The starting design was a nanobody modelled against the bacterial antidote protein HigA, with all three CDR loops resting on a largely helical surface.

The target's sequence: MQMMAVHPGRILKRELTARSLSANQLALSLRLPSGRITDILNEKRGISPDTALRLARYFGNTARFWLDLQTAYELALAERENGARIAEEVKPSEAA

The starting nanobody, numbered sequentially rather than by an antibody scheme: QVQLQESGGGLVQPGGSLRLSCAASGFDLDDYYMSWVRQAPGEGREWVSDITPEVGLTFYADSVKGRFTIARDNVKNTLYLLMDSLKSDDTAVYYCARSPGIRPYGSTSGFDHWGQGTQVTVSS

The two are predicted to dock like this:
């Protein structure tokens, strides 16, 4: 599977744009500070489990959706930044 | 014009496998939420699986988890449903469907385009 380095904030921004919602309107609905939502949308902050639960309740999907986006982003970023070093430092097991 | 064309259905024995295909035209699969939804005779529609745009995260209804796999081929612009360990309860018409955004979990609403469906029959 190819991992893409797409921050969850990009996905959230797509939804806000499609719904004509501002960051402040979303923050009010989620009972969160607007700065936290703005930071997520600007890709300065990740989605925590608490935020994922609030987003899931608001959008009607699942916290897993939001957390899986966050995990996919973090793994893709780690592979890009550290992958070559890890491949050099850690050898596969020889067990069959 | 946006079109979705399912194929690959048929008659199979319990425990068997099938691969459904959904050829998409008029849009790129990578830009949309794509889903499989099924409808058994005399029943309402039941969500089966989703795949997200770009990232390609996959989600499954509990009734098919571990047995079915949704997959996307962006080169052929074709969506797949690989079905293993089929049971009689899987007998249904299977539709692929497109959504521009997030839908409520397990919902069969919010799709802007549907295919014609392909029949899957699991019977000994």
């Amino acid at each position: 599977m190819q991992m893409m380095a797409v921050h969850p904030g990009r996905i959230l921004k797509r939804e806000l744009t499609a719904r004509s919602l501002s960051a402040n309107q979303l923050a009010l609905s989620l009972r969160l500070p607007s700065g936290r939502i703005t930071d997520i949308l600007n890709e300065k902050r990740g989605i925590s489990p608490d935020t994922a639960l609030r987003l899931a309740r608001y959008f009607g999907n699942t916290a897993r959706f939001w957390l899986d986006l966050q995990t996919a982003y973090e793994l893709a970023l780690a592979e890009r930044e550290n992958g070559a070093r890890i491949a050099e430092e850690v050898k596969p097991s020889e067990a069959a | 014009q946006v079109q979705l064309q399912e194929s690959g259905g048929g008659l199979v024995q319990p425990g068997g496998s099938l691969r459904l295909s959904c050829a998409a035209s008029g849009f790129d699969l990578d830009d949309y939420y794509m889903s499989w939804v099924r409808q058994a005779p005399g029943e309402g529609r039941e969500w089966v699986s989703d795949i997200t745009p770009e990232v390609g995260l996959t989600f499954y209804a509990d009734s098919v988890k571990g047995r079915f796999t949704i997959a996307r081929d962006n080169v052929k612009n074709t969506l797949y449903l690989l079905m293993d360990s089929l049971k009689s309860d899987d007998t249904a018409v299977y539709y692929c469907a497109r959504s521009p955004g997030i839908r409520p979990y397990g919902s069969t609403s919010g799709f802007d385009h549907w295919g014609q469906g392909t029949q899957v029959t699991v019977s000994s």

All structures and outcomes here were computed, and none was measured. The binder's Y33, T52, F59 and I102 gathered around target F65. To either side, its D31 and P53 met target R14, and its Y105 lay along the target's G60 to T62 loop. This design began as the current lead.

Trial 1 was D31W+I102K+R103Y. In CDR1, D31 had a backbone hydrogen bond to target R14. In CDR3, I102 nestled among target E15, N61, F65 and W66, while R103 grazed target G60 and N61. Predicted affinity fell sharply, and the variant could not be placed reliably. Burying lysine beside aromatic rings may have been costly, though no swap was isolated.

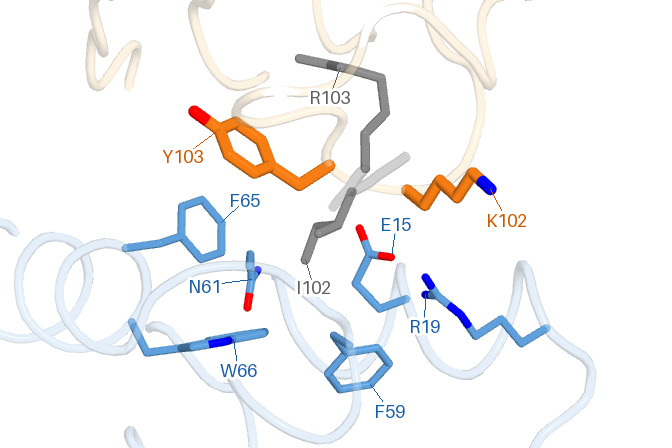
I102K+R103Y is shown near target E15, F65 and W66, with old side chains gray, new ones orange and target residues blue. Here and below, any dashes link polar atoms that lie close in one sampled model; the text follows the consensus of the predictions, so the two can differ.

Trial 2, Y33F+T52I+Y105R, changed a residue in each CDR. Y33 and T52 touched target F65, and Y105 lay against target N61 and T62, bonding backbone to backbone with G60. The variant ranked about the same and was not kept. F33 held its contact, I52 added target L69, and R105 kept the backbone bond but lost target N61. Small gains and losses may have cancelled.

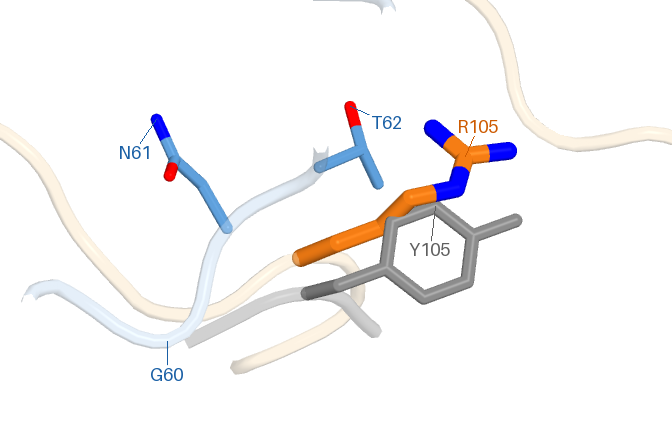
Y105R is shown beside target G60, N61 and T62.

In trial 3, Y33R+L57F replaced the tyrosine on target F65 and the CDR2 leucine on target D68 and L69. It scored far below the current lead, with no dependable pose. A charge beside the target's ring may have been unwelcome, as may the extra bulk at 57.

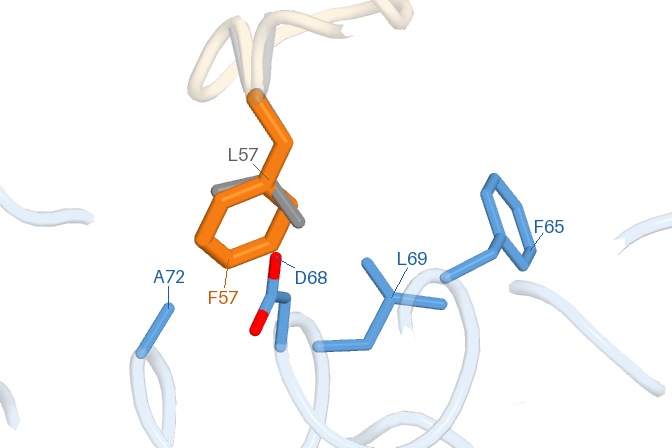
L57F is laid onto the earlier design's pose, near target F65, D68, L69 and A72.

Trial 4 combined T52I+G101R+F111Y. T52 touched target F65, while in CDR3 G101 brushed target E15 and F111 made no lasting contact. This design ranked better and became the current lead, carrying all three swaps forward. I52 reached both target F65 and L69, R101 skimmed target E15, A18 and R19, and Y111 stayed clear. Isoleucine plausibly filled the hydrophobic patch better, but it had brought no net gain in trial 2, so the credit remained shared.

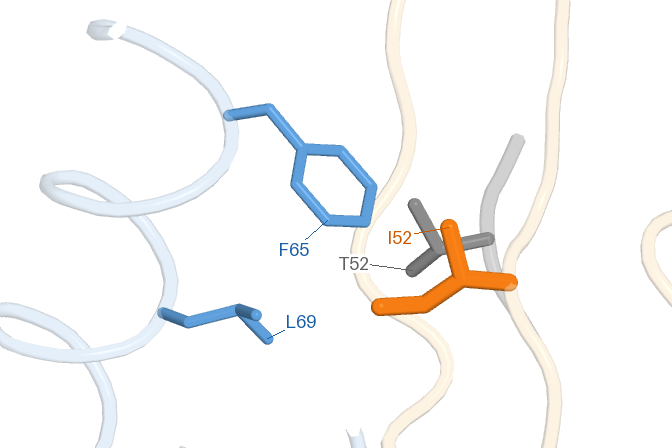
T52I is shown with target F65 and L69.

Trial 5, I52V+E54K+R103P, altered that isoleucine, the peripheral R103, and CDR2's E54, which formed salt bridges with target R10 and R14. Predicted affinity fell. V52 no longer reached target L69, K54 made neither bridge, and P103 only grazed target N61. Facing arginines with a positive charge probably hurt, perhaps along with the shorter reach of valine.

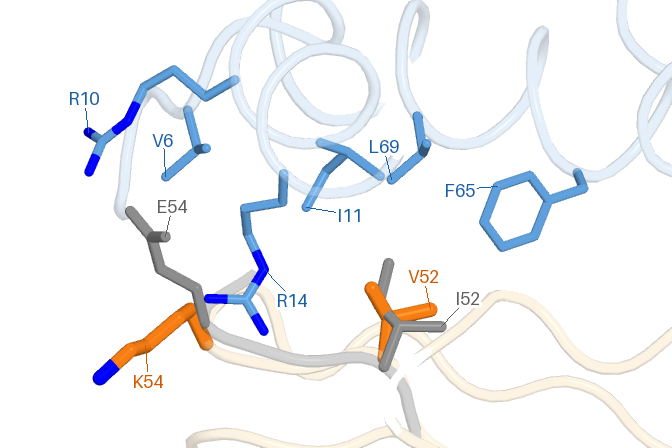
I52V+E54K is shown with target R10, R14, F65 and L69.

Trial 6 was L57F+Y105D. In the current lead, L57 rested on target D68, L69 and A72, and Y105 met target G60 and T62. The variant was inferior by the score. Both new residues kept those partners, but the binder's Y33 slipped off target F65 and its I52 off target L69. The larger ring may have displaced its neighbours.

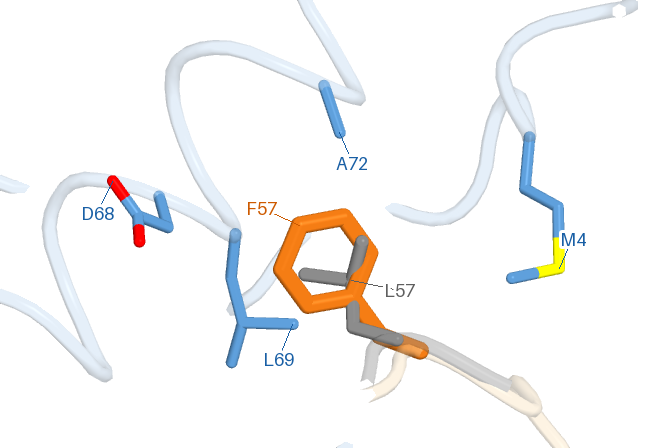
L57F is shown among target M4, D68, L69 and A72.

Trial 7 made the swaps I102S+Y105L. Besides sitting against target F65 and W66, I102 had backbone hydrogen bonds to target E15 and R19, while Y105 held the target loop. The result ranked worse. S102 kept the backbone bonds and added hydrogen bonds to target E15 and N61, but lost the packing, and L105 lost the bond to target G60. New polar contacts apparently could not repay those losses.

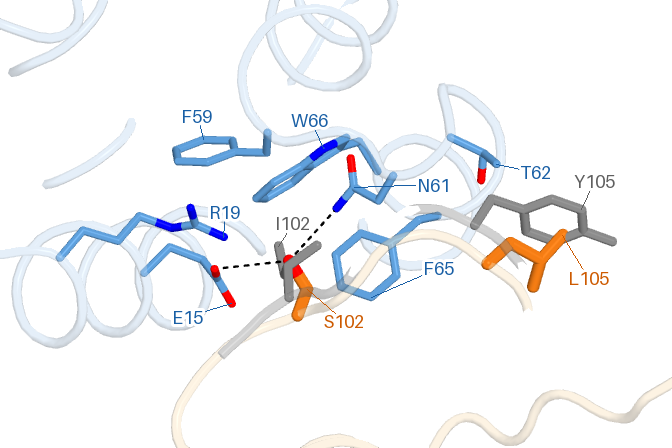
I102S+Y105L is shown with target E15, N61, T62, F65 and W66.

In trial 8, I52T+R101A shortened the residue on target F65 and L69 and the one skimming target E15, A18 and R19. It was expected to be a weaker binder. Of those target residues, T52 kept only F65 and A101 only a faint touch on E15. Since Y111 remained, this suggested that I52, R101 or both mattered.

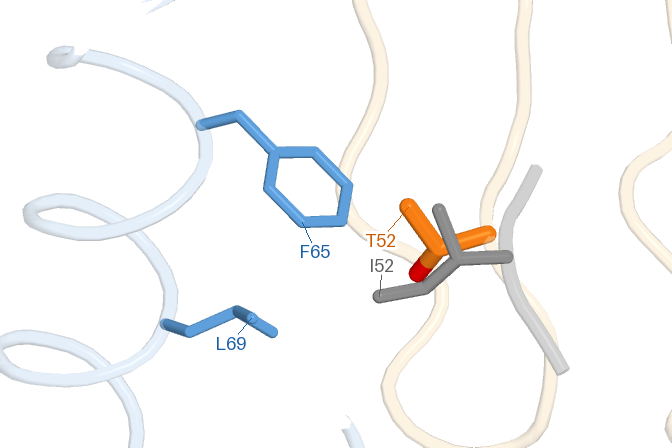
I52T is shown beside target F65 and L69.

Trial 9, R101G+Y105P, replaced the same arginine and the tyrosine bonded to target G60. It scored below the current lead. P105 still lay on the loop but lost that bond, presumably because proline has no amide hydrogen to donate. G101 just brushed target E15, and the binder's I102 lost its backbone bond to target R19.

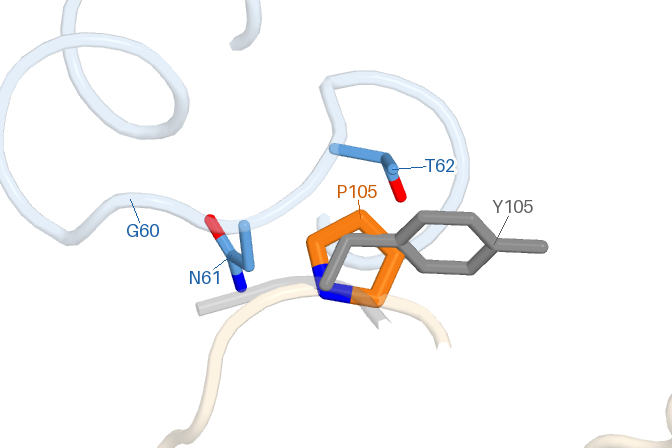
Y105P is shown against target G60, N61 and T62.

Trial 10 brought P53Y+F59V to CDR2, where P53 leaned on target R14 and F59 on target F65 and D68. Predicted affinity dropped. Neither replacement kept a steady contact, and the binder's Y33 left target F65. Valine was probably too short, and tyrosine may not have fitted proline's compact site.

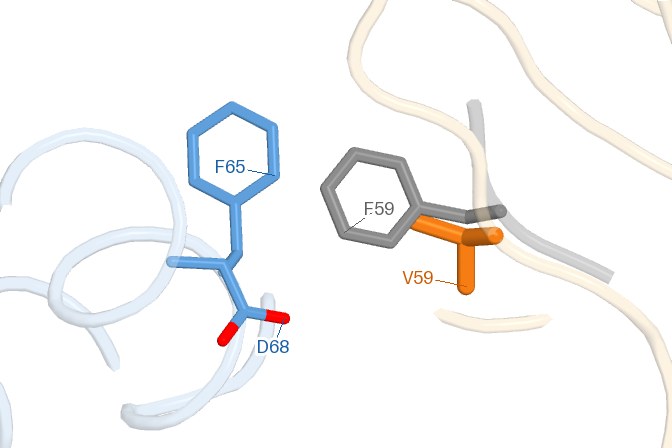
The binder's F59V is shown with target F65 and D68.

Trial 11, F59R+I102L, changed two binder residues that pressed on target F65. It ranked far worse, and no trustworthy binding geometry emerged. Arginine may have been too polar there, or leucine's different branching may have fitted poorly. The trial could not separate the two.

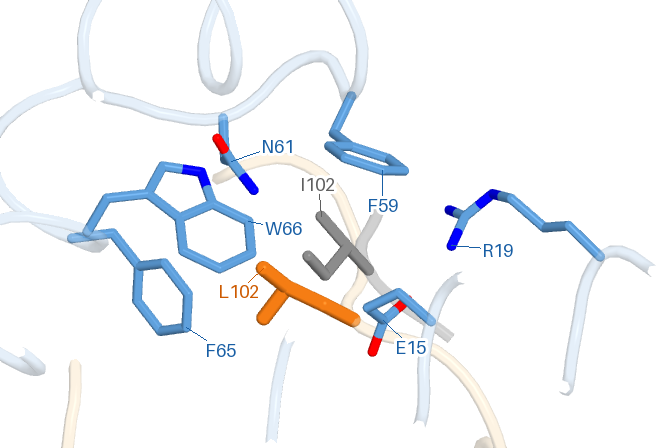
I102L is shown near target E15, N61, F65 and W66.

Trial 12 was Y33H+P53W+E54K, at residues touching target F65, target R14, and both target R10 and R14, respectively. The design was inferior by the score. H33 traded its packing for a hydrogen bond to target R14, W53 found no stable partner, and K54 lost the salt bridges. Lost packing and reversed charge were both plausible causes.

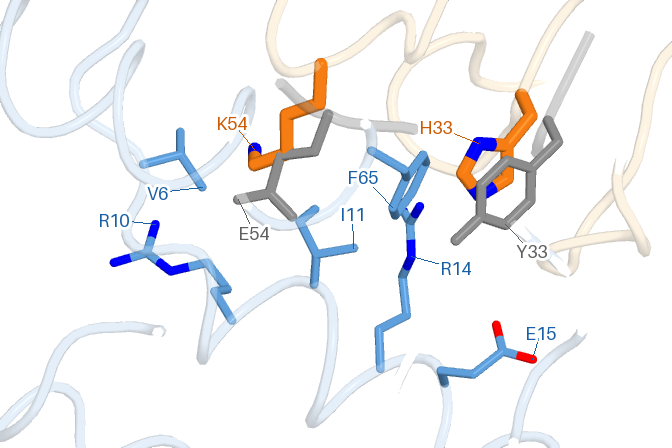
E54K+Y33H is shown with target R10, R14, E15 and F65.

In trial 13, I52F+Y105H replaced the isoleucine on target F65 and L69 and the tyrosine on target G60 and T62. Predicted affinity fell steeply, leaving the pose uncertain. A ring at 52 may have overfilled the space, although histidine could have contributed.

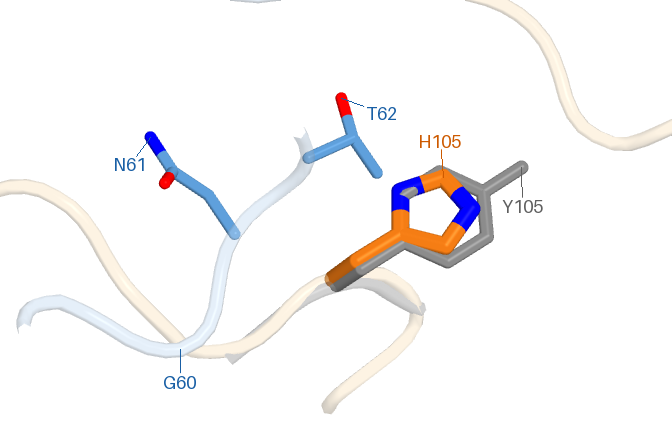
Y105H is shown beside target G60, N61 and T62.

Trial 14 paired V55R+P104Q. CDR2's V55 sat among target V6, I11 and L69, while CDR3's P104 grazed target G60. The variant was expected to be a much weaker binder. R55 retained only target V6, Q104 settled against target G60, and the binder's Y33 came off target F65. A long, charged side chain in a hydrophobic patch seemed the likelier problem.

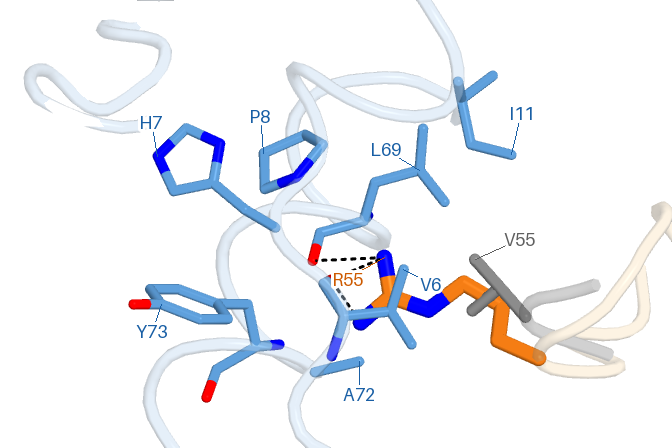
V55R is shown among target V6, I11, L69 and A72.

Trial 15, Y33M+F59I, exchanged two binder rings on target F65 for nonaromatic hydrophobic side chains. It ranked worse. Both still touched that residue, but I59 missed target D68, I52 lost target L69, and P53 lost target R14. Shape therefore seemed to matter as well as hydrophobicity.

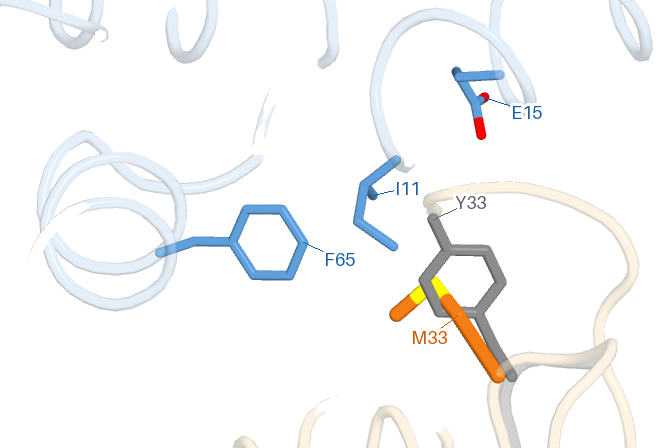
Y33M is shown with target I11, E15 and F65.

Trial 16 was P53D+F59K, at the proline on target R14 and the ring on target F65 and D68. It scored far below the current lead and had no convincing pose. Although each new charge had an opposite one nearby, these positions probably depended more on nonpolar packing.

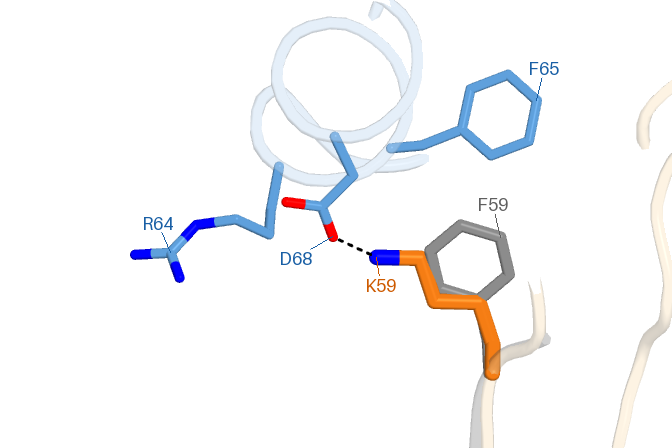
The binder's F59K is shown near target R64, F65 and D68.

Trial 17, I52E+F59V+R103T, changed two residues on target F65 and the arginine grazing target G60 and N61. It was far inferior by the score, and its placement was unresolved. Burying glutamate while removing a neighbouring ring plausibly disrupted the hydrophobic centre.

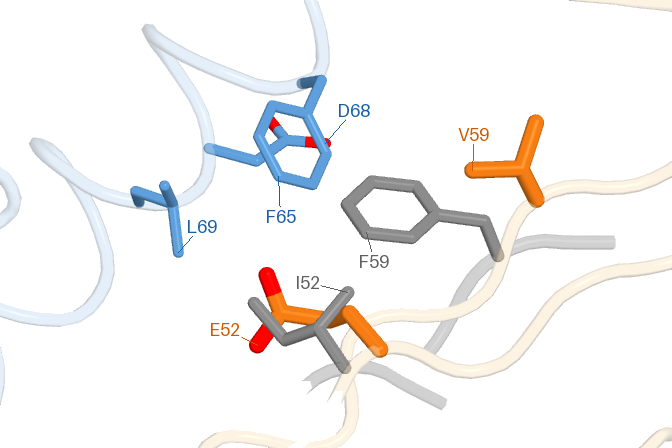
I52E+F59V is shown with target F65, D68 and L69.

Trial 18 was D31E+P100D. D31 had its backbone bond to target R14, and CDR3's P100 lightly touched target A18. Predicted affinity rose, and both swaps entered the current lead. Their own contacts were unchanged, but the binder's Y33 gained a hydrogen bond to target E15 and R101 settled onto target A18, while E54 lost its bridge to target R14. The Y33 bond had also appeared in poorer variants, so the contacts did not clearly explain the gain.

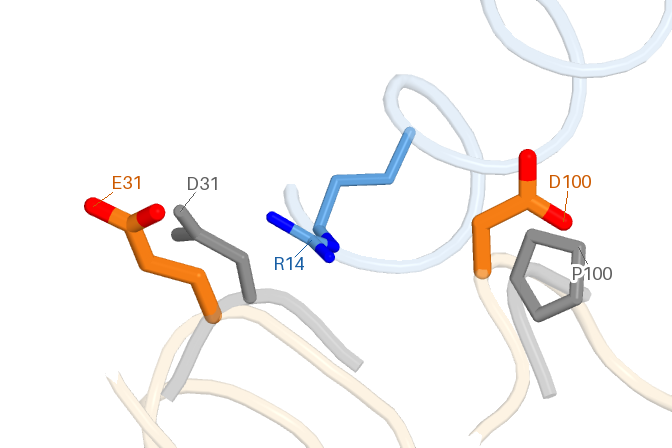
D31E+P100D is shown with target R14.

That design, D31E+T52I+P100D+G101R+F111Y, was the best overall. It ranked far better than the start, with a moderately confident predicted interface.

Its sequence: QVQLQESGGGLVQPGGSLRLSCAASGFDLDEYYMSWVRQAPGEGREWVSDIIPEVGLTFYADSVKGRFTIARDNVKNTLYLLMDSLKSDDTAVYYCARSDRIRPYGSTSGYDHWGQGTQVTVSS

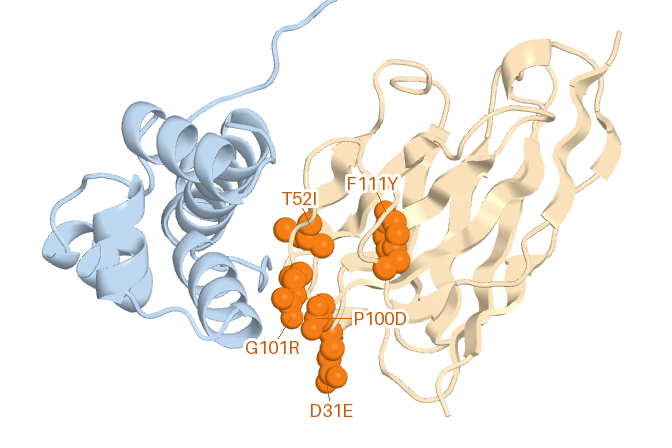
The whole final complex is shown with the target pale blue, the binder pale orange and the side chains that differ from the start as orange spheres.

For this target, the predictions favored a closely fitted hydrophobic cluster around its F65 and L69: aromatic rings at binder positions 33 and 59, isoleucines at 52 and 102, valine at 55 and leucine at 57. At the rim, they favored a compact P53 on target R14, an acidic E54 facing target R10, and a residue at 105 that kept the backbone bond to target G60. Acidic residues at binder positions 31 and 100 and arginine at 101 accompanied the gains. Because swaps always came in groups, each preference remained an inference. The changes to avoid, by these predictions, were charges in the hydrophobic cluster, shrinking or enlarging its members, large rings at 53, and lysine facing the target's arginines.